Client: Which surface of the target does this nanobody cover?

Consultant: It covers a mostly helical face of a GGDEF domain-containing protein from an Actinomycetota bacterium, plus neighboring strand and loop residues. Every structure and binding outcome here is computed from models, not measured.

Client: I number each chain sequentially, without antibody numbering.

Target: MATQEELSTDEARIAELKGQIDELRLENGTLRLQLDVLSSTDIVTGLPNTNGILQTLDSVVARHNRAGEAFGVMLVRVPAIATIGEHHGRAGVNDALRHAGALIAAGLRRLDMVGRLDDSAFLAVLPMLDEAGCDTVVTRLSKLLASVPMTFERDRLEMKPQITIALSAPGVDLGSQIIVGRVLEKSDEPGDDGVQIFKLSA

Starting nanobody: QVQLVESGGGLVQPGGRLRLSCAASGFTSNIIINQWYRQSPGTERELVAAIMVETGRADYGDSVKGRFTISRDNAKTTVYLEMNSLKPEDTATYYCSAYARSRIYWGRGTQVTVSS

Here is the predicted structure of the unmutated complex.
């Protein structure tokens, strides 16, 4: 049997260990929250990353497949970002991504979502989009990117976008990764003045 | 130099199985999406499977859903297409692709023939 002094020392040790457990639990909870943000958010731009934008696309695709709600998926390439990377490295790319990403997001509706796809491209999900809406968003984004050029170390960059939009079609039920794949394939084809709009098909 | 090399194609009987492989090399940036396409002479290229590299999420075209499985070994940078319950209409040249650096890179293709 432990003496009174041994019990008092054990009680102090138990209290210390309980405190350490509480600190570790708080840190674990904080780290889990940070992991959730990093798993869906691009740290350079603060926009959704690829995983985050695909979660939004899943929701819109599910509503279309279930209830026929129209939607669009838009790829925005900004080739000037690659050019700044060649001359100014990672810092130039990151500044250009922040600049272009902020302007693209500002040019979209509140229900729209845009995420970063890579070092020169963004992917957007556009609920309730039709052909007239495509013309509107293309004009607005092109105007915004042209009217607010980026300057980096005395280089003026025009952020001329290349835009590819896939529109949903009634009765055409596709998975999100297939839709993204088709947008990417279409964007690799020549387009009129950097713009391509097409309807999804089976 | 970026390369995608498909292998594992061949002749198989209806109802048979094949596993295609696509080894990727020379990529200096992360691949975002890997895909499998197929094309028969006189037809348009068909996207049959896609996988997001970061999350492992995959989707399939309706013509192959339930029969084909796309997967990736991240350590080997190799993408696979497991093809089960093969049908004569699955006969095609199969191409893998990778999206990286705002570009799509294509393999040279591997022939799959499903015939008695």
């Amino acid at each position: 049997m432990a003496t009174q002094e041994e019990l008092s020392t054990d009680e102090a040790r138990i209290a210390e260990l309980k405190g350490q457990i509480d600190e570790l639990r708080l840190e674990n909870g904080t780290l889990r929250l940070q992991l959730d943000v990093l798993s869906s958010t691009d740290i350079v731009t603060g926009l959704p990353n690829t995983n985050g934008i695909l979660q939004t696309l899943d929701s819109v695709v599910a509503r279309h497949n279930r209830a026929g709600e129209a939607f669009g998926v838009m790829l925005v390439r900004v080739p000037a970002i690659a050019t700044i990377g060649e001359h100014h490295g990672r810092a130039g790319v990151n500044d250009a991504l922040r600049h272009a990403g902020a302007l693209i997001a500002a040019g979209l509706r509140r229900l729209d979502m845009v995420g970063r796809l890579d070092d020169s491209a963004f992917l957007a999900v556009l609920p309730m989009l039709d052909e007239a809406g495509c013309d509107t968003v293309v004009t607005r984004l092109s105007k915004l990117l042209a009217s607010v050029p980026m300057t980096f170390e005395r280089d003026r960059l025009e952020m001329k976008p290349q835009i590819t939009i896939a529109l949903s079609a009634p009765g055409v039920d596709l998975g999100s990764q297939i839709i993204v794949g088709r947008v990417l394939e279409k964007s690799d084809e020549p387009g009129d003045d950097g713009v391509q709009i097409f309807k999804l098909s089976a | 130099q970026v390369q995608l090399v498909e292998s594992g194609g061949g002749l198989v009987q209806p109802g048979g199985r094949l596993r295609l492989s696509c080894a990727a090399s020379g990529f200096t940036s992360n691949i975002i999406i890997n895909q499998w396409y197929r094309q028969s002479p006189g037809t348009e290229r068909e996207l049959v499977a896609a996988i997001m590299v970061e999350t492992g999420r995959a989707d399939y075209g309706d013509s192959v859903k339930g029969r084909f499985t796309i997967s990736r070994d991240n350590a080997k940078t190799t993408v696979y297409l497991e093809m089960n319950s093969l049908k004569p209409e699955d006969t095609a040249t199969y191409y893998c692709s990778a999206y990286a650096r705002s570009r799509i890179y294509w393999g040279r293709g591997t022939q799959v023939t499903v015939s008695s």

If we swap in T55S, does the binder hold the target any differently?

Consultant: Not really; predicted binding is about the same. This CDR2 threonine rests against target N51, which serine only grazes, so the contact appears dispensable. T55 stays.

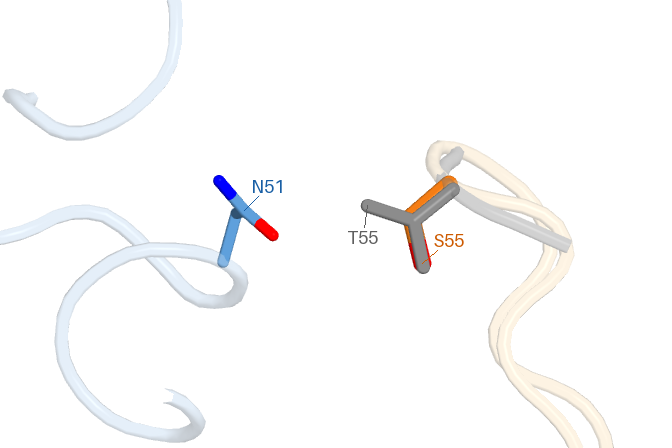
T55S beside target N51, with the old side chain gray, the new one orange and target residues blue. In every panel, a dashed line is a polar contact in that particular model; some don't hold up in repeat predictions, and the text doesn't count them.

Client: Does T55N/Y99K weaken or strengthen the association?

Consultant: It weakens it sharply in the prediction, leaving no reliable pose. Y99 in CDR3 lies against target L117 and L184, where a charged lysine may fit poorly, but T55N could share the blame. Neither is kept.

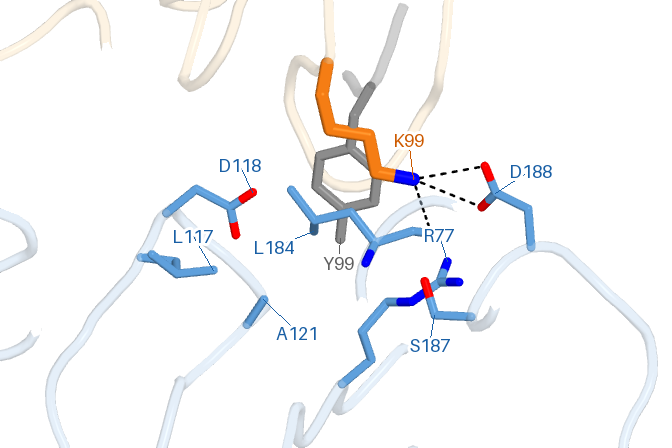
Y99K near target L117, D118 and L184.

Client: Should I104L go into affinity maturation?

Consultant: Yes; it is predicted to boost binding greatly. In CDR3, leucine keeps isoleucine's contacts with target E185 and D188 and adds L184. Branching farther from the backbone probably lets it reach that hydrophobic neighbor. This mutant becomes the working design.

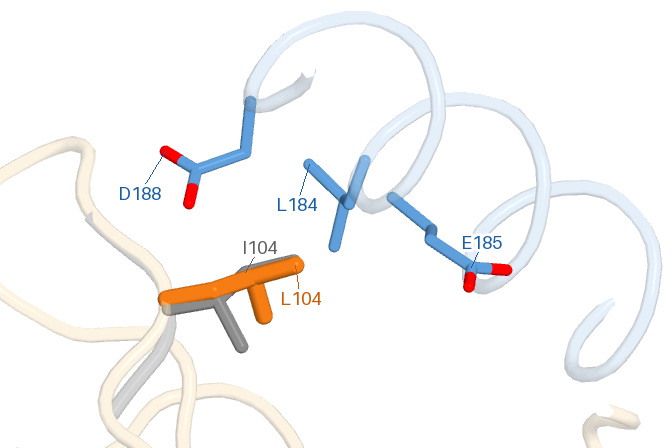
I104L with target L184, E185 and D188.

Client: Does adding R57N/R101N change the binder's hold?

Consultant: Yes, the modelled hold improves, so both join the working design. Position 57 in CDR2 gives up its salt bridge to target D58, while 101 in CDR3 still only brushes target D118. Binder M52 trades target Q177 for T50, binder D59 loses target I178, and binder Y99 gains target D118. These shifts may help, but neither substitution can be credited alone.

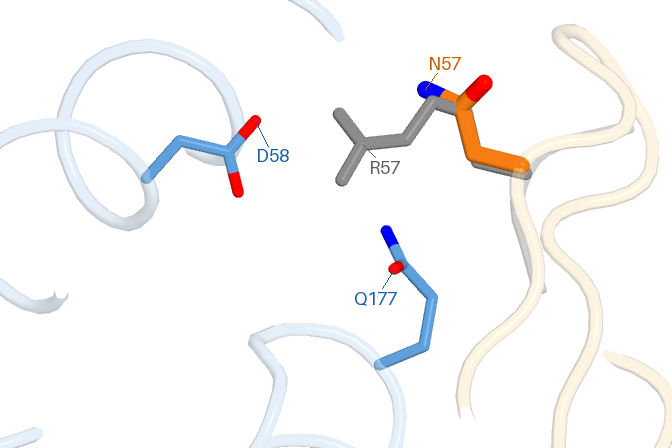
R57N near target D58 and Q177.

Client: Does Y99H strengthen or weaken the association?

Consultant: It is predicted to weaken it greatly. Tyrosine touches target L117 and L184 and hydrogen-bonds to D118; histidine retains only L184, and binder L104 loses that residue. The smaller ring apparently cannot span the site, so Y99 stays.

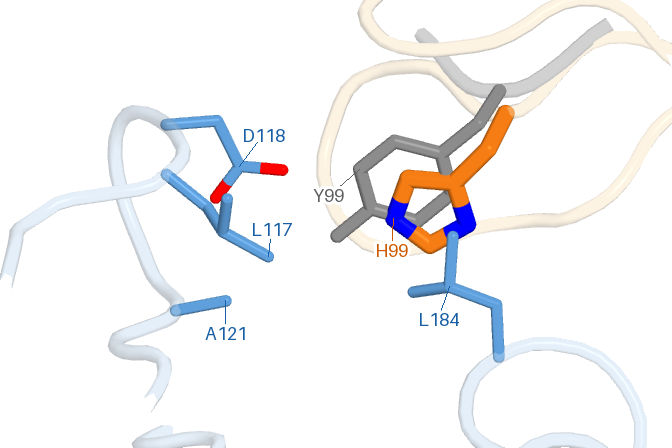
Y99H among target L117, D118 and L184.

Client: Is Q35S/D59L one for maturation?

Consultant: No; it seems to undermine predicted binding severely, and no dependable pose emerges. Q35 in CDR1 hardly meets target G181, but D59 in CDR2 hydrogen-bonds to the backbone of target S176 and Q177. Leucine's side chain cannot do that, making it the likelier culprit.

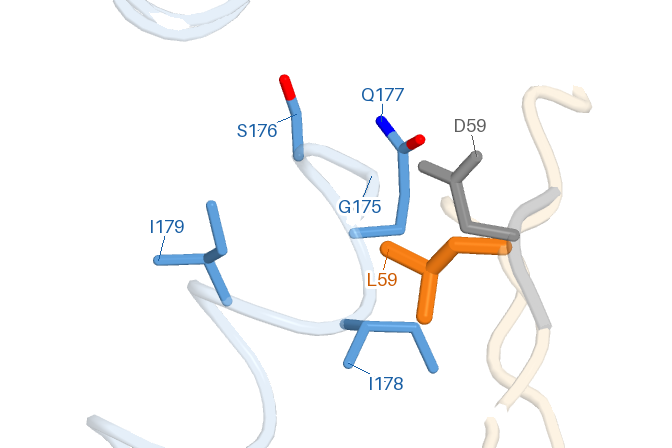
D59L, overlaid on the earlier design's pose, beside target G175, S176 and Q177.

Client: With I32R/T55A, does the binder hold on differently?

Consultant: Not appreciably, by prediction. I32 in CDR1 leans on target L117; arginine instead hydrogen-bonds to that residue's backbone and to target T50, and touches target L33. Alanine at 55 makes little contact. The new interactions bring no clear gain, so the working design stands.

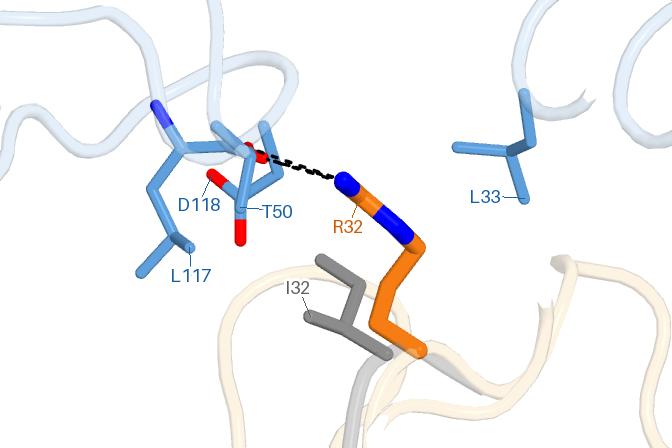
I32R with target L33, T50 and L117.

Client: Does L104F weaken or strengthen the association?

Consultant: The models have it much weaker. Phenylalanine touches the same target residues as leucine, but binder Y37 loses its hydrogen bond to the target's G181 backbone, and binder M52 and Y99 lose target T50 and L117, respectively. The bulky ring may nudge the whole nanobody out of position.

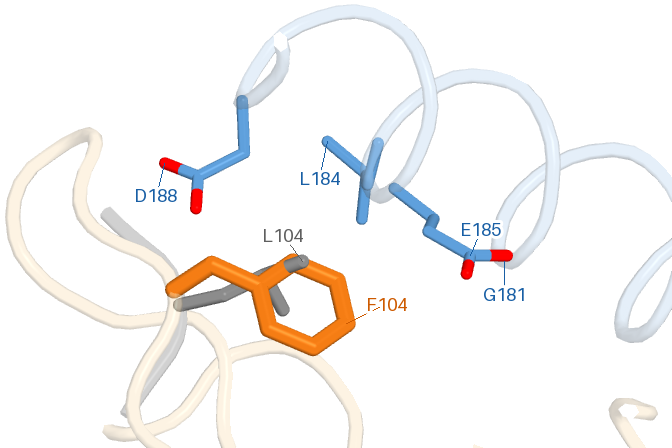
L104F against target G181, L184, E185 and D188.

Client: Should M52Y/A58Q go forward?

Consultant: No; expected binding falls steeply. In CDR2, tyrosine keeps methionine's contacts with target T50 and L54 and adds N51, while glutamine finds no lasting partner where alanine skimmed target Q177. Binder L104 loses target D188. Crowding is possible, but either substitution could be responsible.

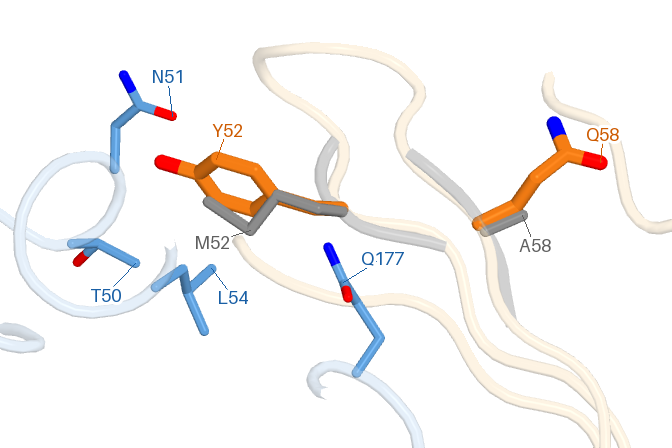
M52Y/A58Q near target T50, N51, L54 and Q177.

Client: Does L104A alter the binder's hold?

Consultant: Yes, it loses much of its predicted hold. Leucine's packing against target L184, E185 and D188 gives way to a backbone hydrogen bond with D188, and binder Y99 loses target L117 and its bond to D118. Alanine is probably too small to support this patch.

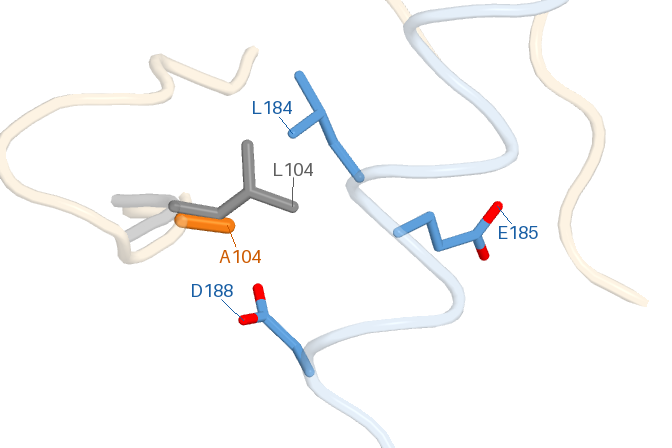
L104A opposite target L184, E185 and D188.

Client: Is the association stronger or weaker with L104Y?

Consultant: Far weaker, as computed. Tyrosine keeps leucine's partners, but the same contacts disappear elsewhere as with phenylalanine, and a new hydrogen bond from binder Y37 to target E185 does not compensate. Aromatic bulk again seems unwelcome, so L104 stays.

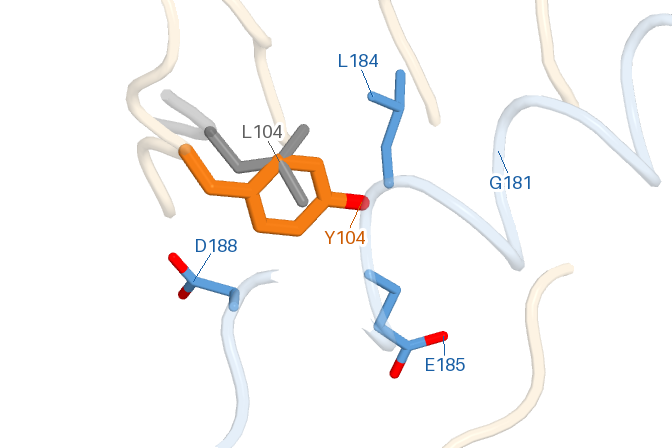
L104Y beside target G181, L184, E185 and D188.

Client: Does I32L/S102T belong in the maturation round?

Consultant: It is optional; predicted binding is essentially unaffected, and neither is carried forward. Leucine at 32 keeps target L117 and adds T50. In CDR3, threonine loses serine's side-chain hydrogen bonds to target D118 and S120, but bonds through the backbone to R77 and D118, while binder N101 bonds to target D119. Gains and losses may cancel.

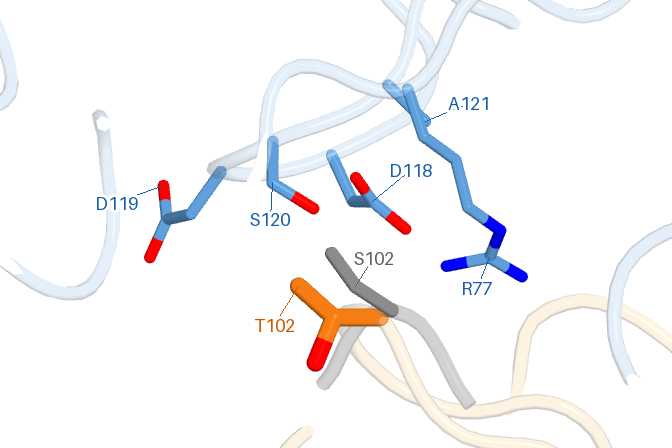
S102T with target R77, D118, D119 and S120.

Client: If we swap in E54L, does the hold change?

Consultant: Not really, in the models. This CDR2 glutamate touches target V37, and leucine adds target L33. Both lie outside the main patch, which may be why extra hydrophobic contact earns little. E54 stays.

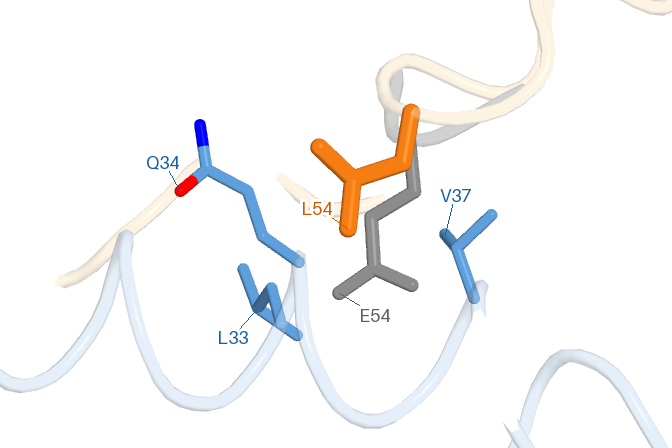
E54L near target L33, Q34 and V37.

Client: Does T55S/D59I strengthen or weaken the association?

Consultant: It weakens it drastically in the prediction, with no trustworthy pose. T55S was harmless in the starting design, which points to D59I. Like leucine, isoleucine cannot replace aspartate's hydrogen bonds to the target's S176 and Q177 backbone.

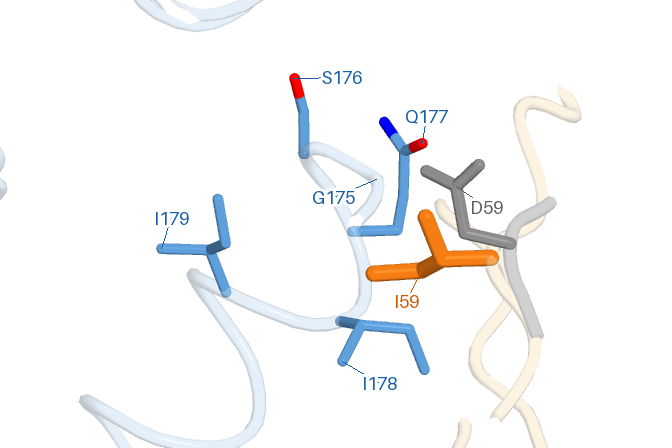
D59I, overlaid on the earlier design's pose, near target G175, S176 and Q177.

Client: Should I32Y go into maturation?

Consultant: No; it is expected to hurt binding badly. Contact moves from target L117 to D118. The mutants with arginine or leucine here fared acceptably, so the rigid ring may be the problem, though the contacts do not explain so large a drop.

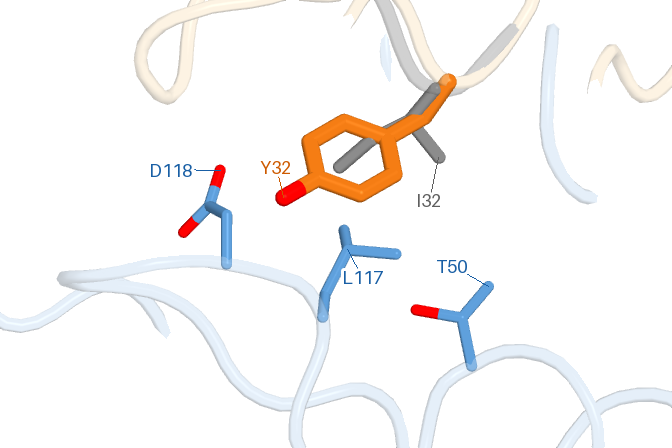
I32Y near target T50, L117 and D118.

Client: Does the binder hold on differently with I33F?

Consultant: Yes, it is predicted to hold on better. In CDR1, isoleucine touches target V180, and phenylalanine also reaches L184, plausibly filling hydrophobic space. Binder M52 gains target N51, while binder I32 lets go of target L117. I33F joins the working design.

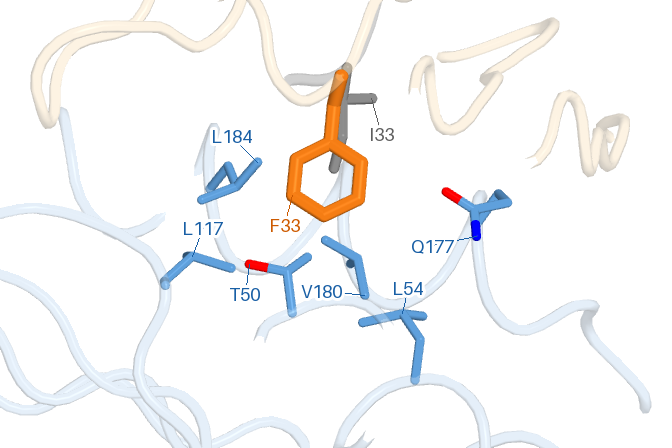
I33F among target L117, V180 and L184.

Client: Does A50W weaken or strengthen the association?

Consultant: It weakens it heavily in the models, which find no convincing pose. This CDR2 alanine sits against target Q177, probably leaving no room for tryptophan. A50 stays.

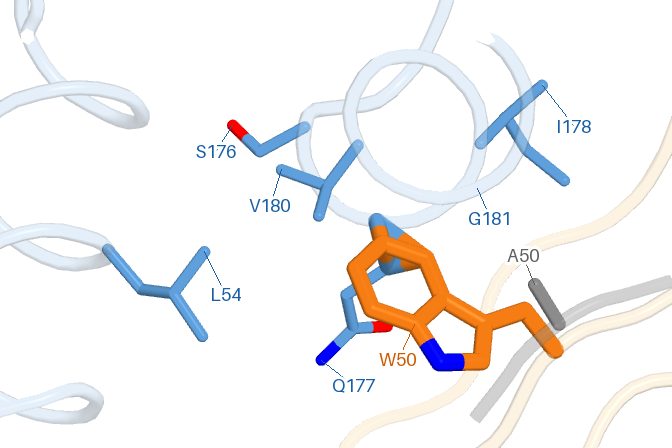
A50W beside target L54, Q177 and V180.

Client: Which design comes out best overall?

Consultant: The one carrying I33F/R57N/R101N/I104L, which has a confidently modelled interface and is predicted to bind far better than the start.

Final nanobody: QVQLVESGGGLVQPGGRLRLSCAASGFTSNIIFNQWYRQSPGTERELVAAIMVETGNADYGDSVKGRFTISRDNAKTTVYLEMNSLKPEDTATYYCSAYANSRLYWGRGTQVTVSS

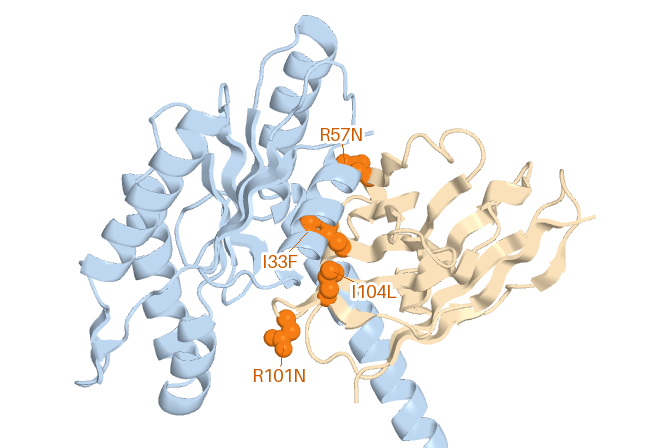
The final complex, with the target pale blue, the binder pale orange and side chains that differ from the start as orange spheres.

Client: So what does this target want from a binder?

Consultant: The predictions favor hydrophobic side chains gathered around target L184: phenylalanine at binder position 33, tyrosine at 99 and leucine at 104. They also favor aspartate at 59 for backbone hydrogen bonds, and a small residue at 50. Binder M52 covers target T50, N51 and L54, and binder S102 bonds to target D118 and S120. From the framework, Y37 and L47 meet the target helix around G181, and R45 forms a salt bridge with target E185.

Binder positions 54 and 55 look tolerant, and asparagines at 57 and 101 are favored as a pair. The models argue against aromatics or alanine at 104, histidine at 99, tyrosine at 32, tryptophan at 50 and, probably, hydrophobic replacements at 59.